Researcher: The target is spermidine/spermine N1-acetyltransferase family member 2b from Percomorphaceae: VMNFAIRLATKADFKDIWRLLRVSLMDSQTILQHHGFKQNPCFECFVAVVPDEHKSKEGFTTVGCALYFDMYDTWKGQSVYLDHFYVMPEFRGFGIGKALLSNVAKEGAWLQLNVVDWNTPSLDFFAARGAQDITVKEGWHVIHFDGQNLDRLANETRQN

The starting nanobody, numbered sequentially along its chain, is: QVQLVESGGGVVQPGRSLRLSCAASGSTDLIGVMGWYRQAPGKQRELVASIFIRDGFTNYADSVKGRFTISRDNSKNTMYLQMNSLKPEDTAVYYCYALSNVVDEDDYVRVKMYWGQGTQVTVSS

The two are predicted to dock like this:
Amino acid sequence: VMNFAIRLATKADFKDIWRLLRVSLMDSQTILQHHGFKQNPCFECFVAVVPDEHKSKEGFTTVGCALYFDMYDTWKGQSVYLDHFYVMPEFRGFGIGKALLSNVAKEGAWLQLNVVDWNTPSLDFFAARGAQDITVKEGWHVIHFDGQNLDRLANETRQN
Amino acid sequence: QVQLVESGGGVVQPGRSLRLSCAASGSTDLIGVMGWYRQAPGKQRELVASIFIRDGFTNYADSVKGRFTISRDNSKNTMYLQMNSLKPEDTAVYYCYALSNVVDEDDYVRVKMYWGQGTQVTVSS
Repeated sequence: VMNFAIRLATKADFKDIWRLLRVSLMDSQTILQHHGFKQNPCFECFVAVVPDEHKSKEGFTTVGCALYFDMYDTWKGQSVYLDHFYVMPEFRGFGIGKALLSNVAKEGAWLQLNVVDWNTPSLDFFAARGAQDITVKEGWHVIHFDGQNLDRLANETRQN
Repeated sequence: QVQLVESGGGVVQPGRSLRLSCAASGSTDLIGVMGWYRQAPGKQRELVASIFIRDGFTNYADSVKGRFTISRDNSKNTMYLQMNSLKPEDTAVYYCYALSNVVDEDDYVRVKMYWGQGTQVTVSS
């Protein structure tokens, strides 16, 4: 039985947060980096920790993380967007991912994330926990104006 | 707070090189990642390259591997993107970004993302 705990990150976790973010880029758990709600988004962070007797081969006891931010939906109210979600491979299958997700879910009445269509392992993970793919079930599209496209849109009325 | 200022964009012919710079200022001591995104006309913003500040680990989009190199100077405040063998499809606005830890009053840590204003790169004959 693997003992673990989920907690908010503190400054003692700086090095582990960056290590986990680096490794997760290789596993593509982060689906979309965007700032549709805020220009400079600020993510809150949960970490998953194991006792020293369960540390990784490299000696790490911080073995997973979730980055999320609060948002407000005019229909659903206070909600959270999960931007990043990662558990080190040697610690998968022990319920750590589920516990991270559960702690993020407690932060809002509604939880949203985006998953790119080729990322089948992530889609299966979230579906197994009751996630609804609203693109398929309800026909919602994600529409972005960003960077140059946003600048062009913002400037059209000024140039009349 | 972190401010990012890009420079080095311009108009060049295919096959030529450009070097983009990104100068970071403000509270830069907790930055963990810097990198570049780009956005071509009519396309979504895409990751080009990133560098992890502490260990120098780099990551590249497949479309630029072997042609682009991300680096930073020893001062840790300026990041570069060397762009070689430029192609018309590299035409885009290039945005510097950074991820930084931010510590709140209760010593909890957040991760904040910062963007530059962008610099235009145009590759055309």

How does it sit?

Modeller: All structures and binding effects here are computed, not measured. The binder's CDR3 makes backbone hydrogen bonds to target A9, K11, P41 and F43. Hydrophobic side chains from all three CDRs cover the helix carrying target F14, W18 and R22, while the framework reaches target D146 to Q148.

Researcher: Take R54L with K112S. Binder R54 lies against the similarly charged target K15, and binder K112 rests on target C42. Would you predict a stronger or weaker binder?

Modeller: Much weaker, with no reliable pose. Leucine should relieve the charge repulsion, but serine may be too short to cover C42. Neither substitution is tested alone, so the cause is uncertain. The starting design remains the parent sequence.

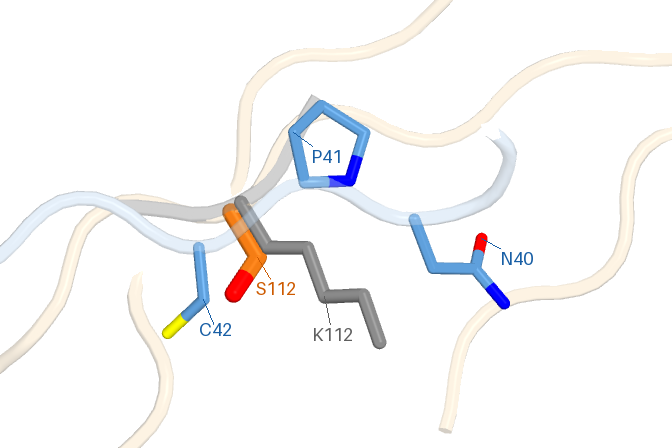
K112S near target N40, P41 and C42, with the old side chain gray, the new one orange and target residues blue. Dashes in these pictures mark polar contacts in a single prediction; some don't hold up in repeat predictions, and the text doesn't count them.

Researcher: Consider G32M, V109Y, R110V and V111I. Binder G32 grazes target W18, V109 lies along target A9 to K11 and F14, R110 along target C42 to E44, and V111 against target W18, F43 and L67. How does modelled binding change?

Modeller: It erodes sharply, and the placement becomes uncertain. Three consecutive interface residues change, and larger side chains at 109 or 111 might pry their backbone hydrogen bonds apart.

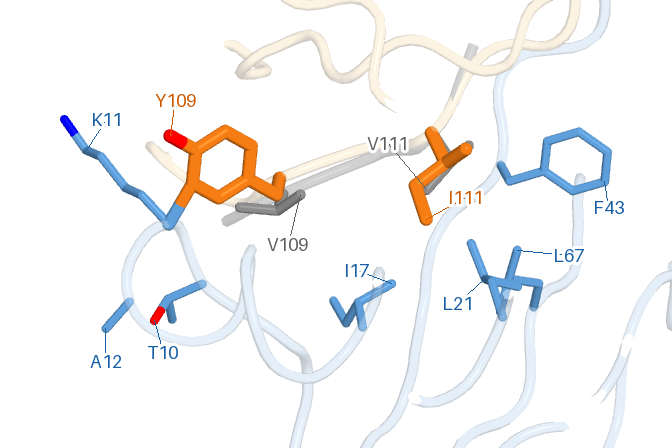
V109Y and V111I near target T10, K11, I17, F43 and L67.

Researcher: Binder L30 contacts target F14, and binder D55 forms a salt bridge with target R22. What is the expected affinity change for L30S with D55F?

Modeller: A large decrease, without a dependable pose. Serine offers little hydrophobic surface and phenylalanine has no charge to pair with arginine, so either could be responsible.

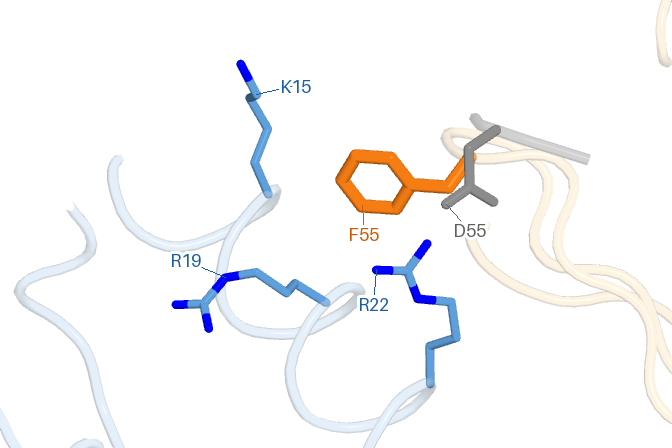
D55F near target K15, R19 and R22, overlaid on the parent's pose.

Researcher: Now G32D, V33I, S100G and Y114E. Binder V33 sits against target W18, G32 and S100 brush it, and Y114 brushes target N40. Is this variant predicted to gain or lose affinity?

Modeller: It loses a great deal, and no clear binding mode emerges. Aspartate beside the tryptophan may be costly to bury, and removing one glycine while adding another could reshape the loops.

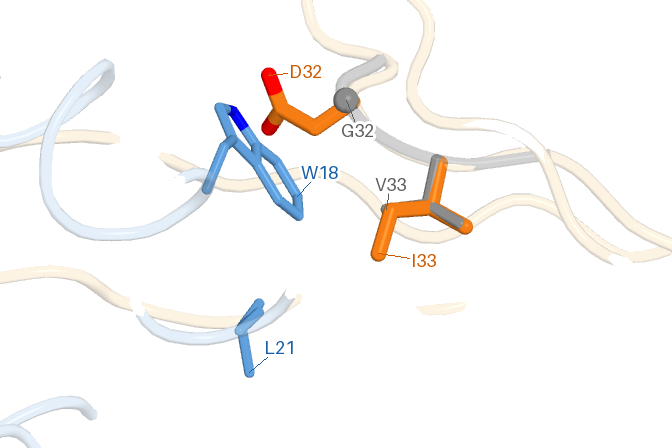
V33I and G32D near target W18 and L21, overlaid on the parent's pose.

Researcher: Suppose just those light contacts of binder S100 with target W18 and binder Y114 with target N40 are altered, by S100N and Y114R. Stronger or weaker in the model?

Modeller: Far weaker, with no trustworthy pose. Such marginal contacts don't explain it, though these residues may support the shape of CDR3.

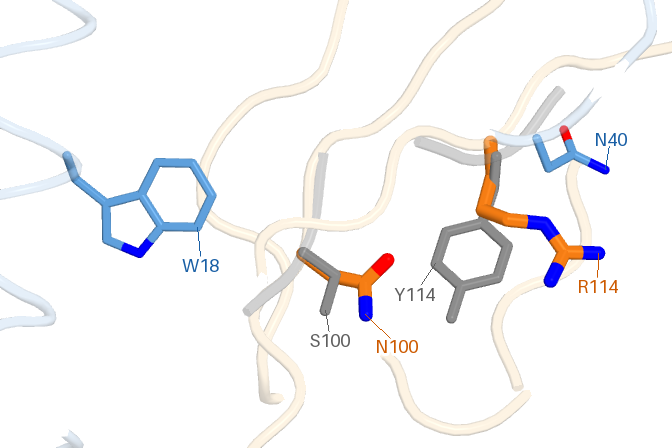
Y114R and S100N near target W18 and N40.

Researcher: Binder S50 just reaches target L25, and binder L99 leans on target W18. Briefly, what do S50Q and L99F do to predicted binding?

Modeller: They erode it, and the pose is unresolved. Phenylalanine could crowd the tryptophan, or glutamine's polar amide could sit poorly beside L25.

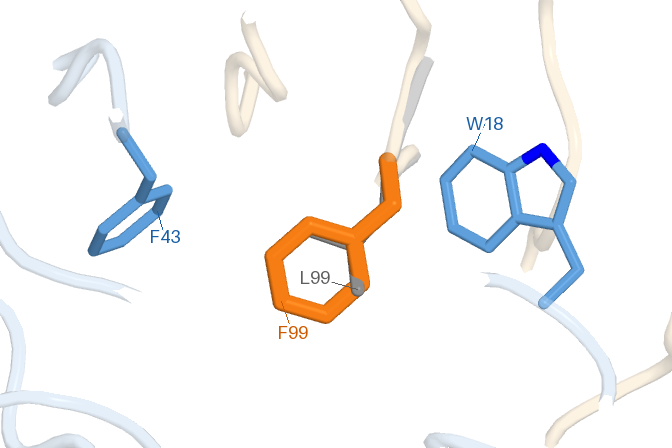
L99F near target W18 and F43.

Researcher: Take R54N, D55N, V111I and Y114L. The original binder residues meet, respectively, target K15, R22, the W18/F43/L67 cluster and, faintly, N40. What affinity change is expected?

Modeller: A steep decrease, with no convincing placement. Asparagine resembles aspartate in shape but cannot keep the salt bridge to R22. Isoleucine's extra carbon may also fit the cluster poorly.

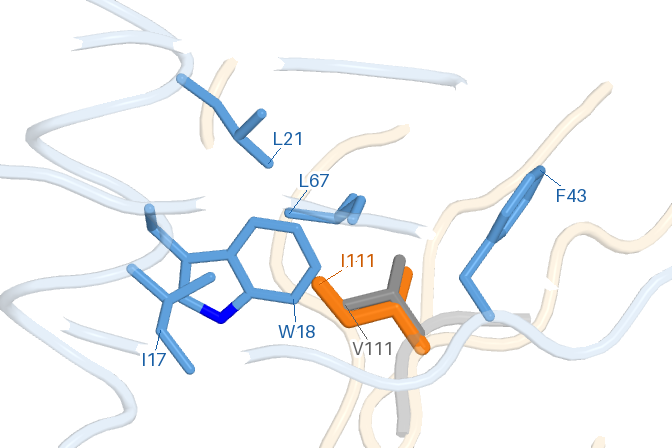
V111I near target I17, W18, L21, F43 and L67.

Researcher: What about S50N, D55L, L99F and Y108L? Binder S50 skims target L25, D55 pairs with target R22, L99 touches target W18, and Y108 covers target L8 and T10. Does the model have it gaining or losing affinity?

Modeller: Losing heavily, with the orientation left uncertain. The acid at 55 is gone again, L99F recurs, and leucine offers less flat surface than tyrosine. Their shares can't be separated.

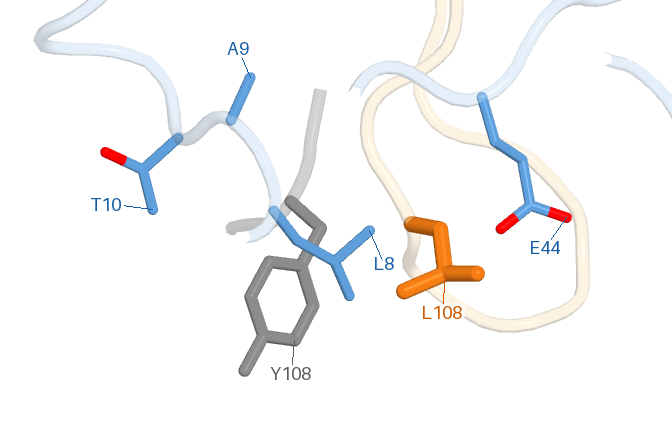
Y108L near target L8, A9, T10 and E44, overlaid on the parent's pose.

Researcher: Try L30D, F52S, Y108Q and V111I. Binder L30 touches target F14, F52 spans target L21, R22 and L25, Y108 lies on target L8 and T10, and V111 meets target W18, F43 and L67. Would you predict stronger or weaker binding?

Modeller: Weaker, and without a reliable pose. Three hydrophobic or aromatic side chains become polar, which plausibly leaves greasy target surface poorly covered.

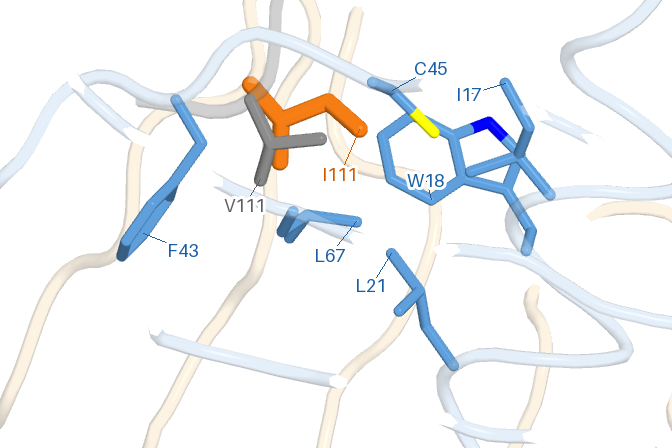
V111I near target W18, F43, C45 and L67.

Researcher: Consider V33W, S50Y, F52W and D55Q. Binder V33 contacts target W18, S50 grazes target L25, F52 covers target L21, R22 and L25, and D55 pairs with target R22. How does computed binding respond?

Modeller: It erodes badly, and no firm pose is found. Three enlarged side chains may overfill the space along the helix, while glutamine gives up the charge pairing.

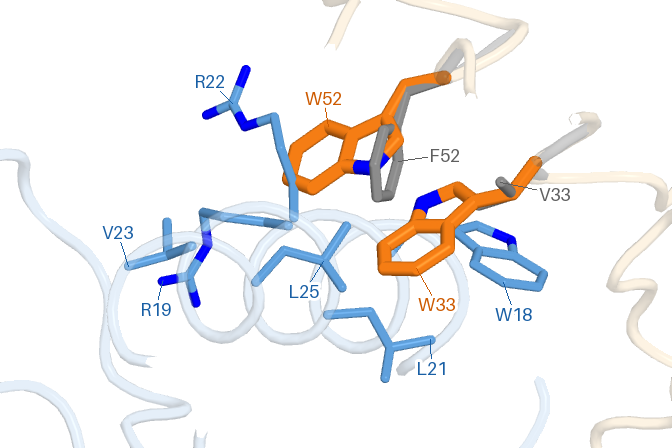
F52W and V33W near target W18, L21, R22 and L25, overlaid on the parent's pose.

Researcher: Binder F57 lies on target R22 and M26. Binder V111, besides its side-chain contacts, hydrogen-bonds to the backbone of target F43. What is the expected affinity change for F57W with V111P?

Modeller: A large decrease, with no dependable pose. Proline lacks an amide hydrogen and restricts the backbone, so it could disrupt the pairing with F43. The bulkier tryptophan may contribute too.

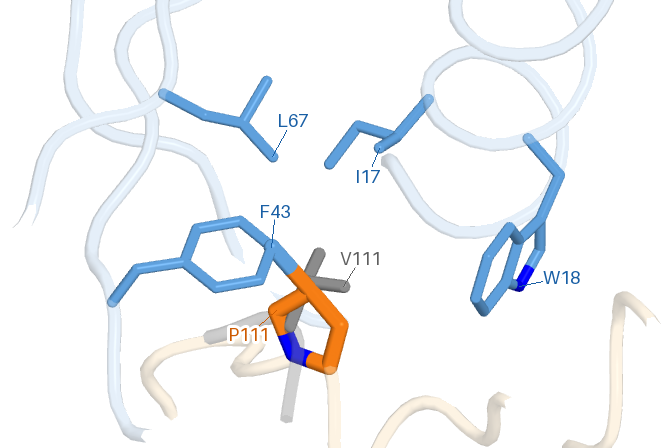
V111P near target I17, W18, F43 and L67.

Researcher: Binder R54 faces target K15, and binder D55 faces target R22. Tell me whether R54Y with D55R is predicted to gain or lose affinity.

Modeller: It loses substantially, and its placement is unclear. The positive charge simply moves one position, probably replacing attraction to R22 with repulsion.

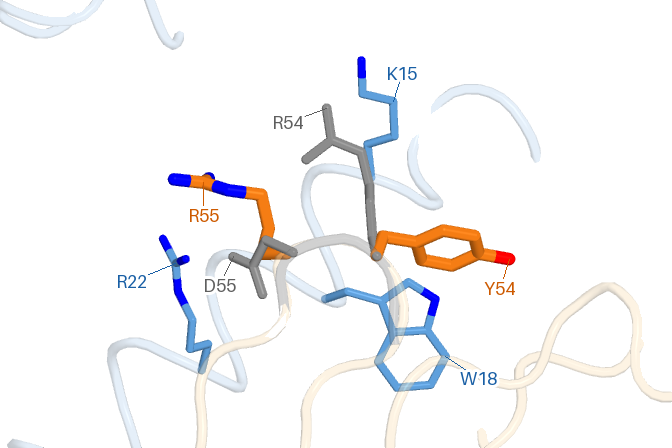
R54Y and D55R near target K15, W18 and R22, overlaid on the parent's pose.

Researcher: Take F52N and Y114F, where binder F52 covers target L21, R22 and L25, and binder Y114 hardly reaches target N40. Stronger or weaker, as modelled?

Modeller: Much weaker, with no settled pose. Y114F removes only a hydroxyl, so a polar asparagine facing two leucines seems the likelier cause. However, every variant altering Y114 has fared poorly. The parent sequence is still the starting design.

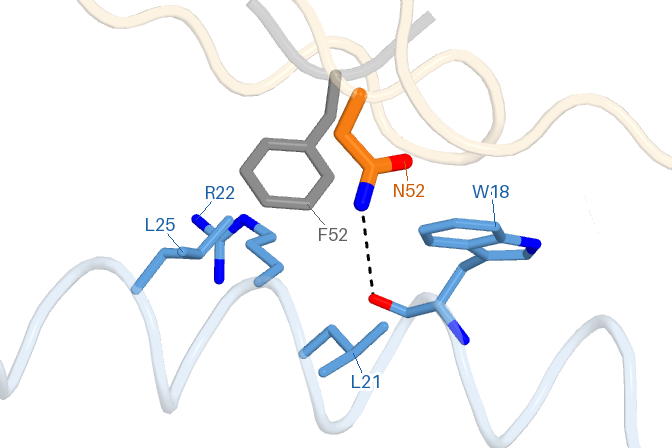
F52N near target W18, L21, R22 and L25.

Researcher: Now R54E, N101G, V109I and M113R. Binder R54 abuts target K15. Binder N101 touches target F14 and W18, hydrogen-bonding to the latter. Binder V109 lies along target A9 to K11 and F14, and M113 contacts target P41 through side chain and backbone. How does predicted binding change?

Modeller: It gets a boost, and this becomes the parent sequence. Binder E54 forms a salt bridge with target K15, and I109 keeps valine's contacts, including the backbone bond to target A9. Binder R113 leaves P41 to rest on target F43 and pair with target D83, while binder R110 gains a salt bridge to target E44.

There are costs: G101 only brushes W18, binder V103 leaves F14, and binder Q120 loses its hydrogen bond to target Q148. Better charge matching plausibly outweighs these, although no single substitution can take the credit.

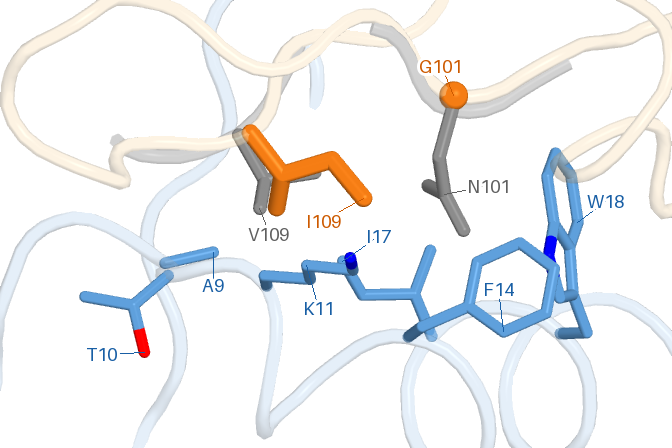
V109I and N101G near target A9, T10, K11, F14 and W18.

Researcher: In this parent sequence, binder S50 has no consistent target contact, and binder F52 covers target L21, R22 and L25. What affinity change is expected from S50P with F52L?

Modeller: An increase, so both are carried forward. P50 nestles against target L25 and M26, while L52 only skims target W18, R22 and L25. Binder V33 now reaches L25, and framework Y37 lies against target Q33 and hydrogen-bonds to its backbone. Binder V111 loses side-chain contact with target F43, and binder Q39 loses a hydrogen bond to the Q148 backbone.

A smaller but still nonpolar residue at 52 may let proline approach L25 and M26. That would fit the poorer predictions with polar or bulky replacements at these positions, but it remains an inference.

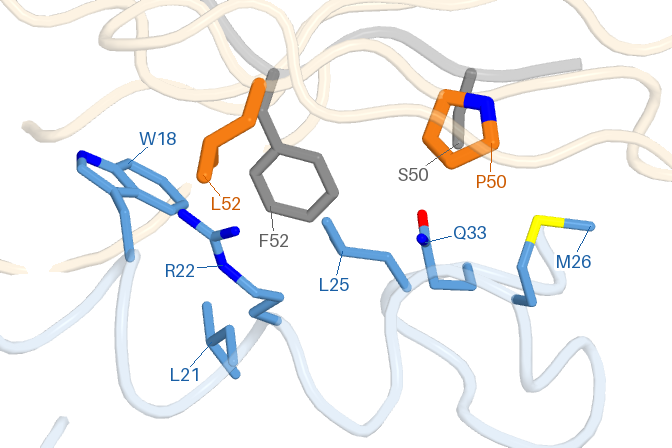
F52L and S50P near target W18, R22, L25, M26 and Q33.

Researcher: Which design is best overall?

Modeller: The one combining S50P, F52L, R54E, N101G, V109I and M113R. It is predicted to bind far better than the start, with moderate confidence in the interface: QVQLVESGGGVVQPGRSLRLSCAASGSTDLIGVMGWYRQAPGKQRELVAPILIEDGFTNYADSVKGRFTISRDNSKNTMYLQMNSLKPEDTAVYYCYALSGVVDEDDYIRVKRYWGQGTQVTVSS

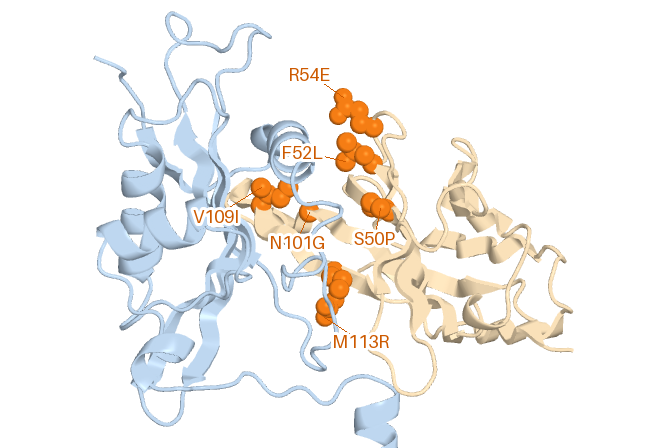
The final complex, with the target pale blue, the binder pale orange and side chains differing from the start as orange spheres.

Researcher: What does this target want from a binder?

Modeller: The predictions favor a CDR3 whose backbone pairs with target K11, A9 and F43 through binder positions 107, 109 and 111. They favor modest aliphatic side chains around target F14 and W18, as in binder L30, V33, L99, I109 and V111, with Y108 covering target L8 and T10. Compact nonpolar residues at 50 and 52 suit the region around target L25 and M26, with framework Y37 reaching target Q33 and H34.

For charge, they favor binder D55 opposite target R22, R110 opposite target E44, and an acid at 54 near target K15. The salt bridges of binder E54 and R113 are less certain, since neither appears in the final model, where R113 meets target H35 and N40.

They disfavor removing the acid at 55, adding large aromatics around the W18 helix, making the hydrophobic contacts polar, and replacing V111 or Y114. Because substitutions always come in groups, each of these preferences is tentative.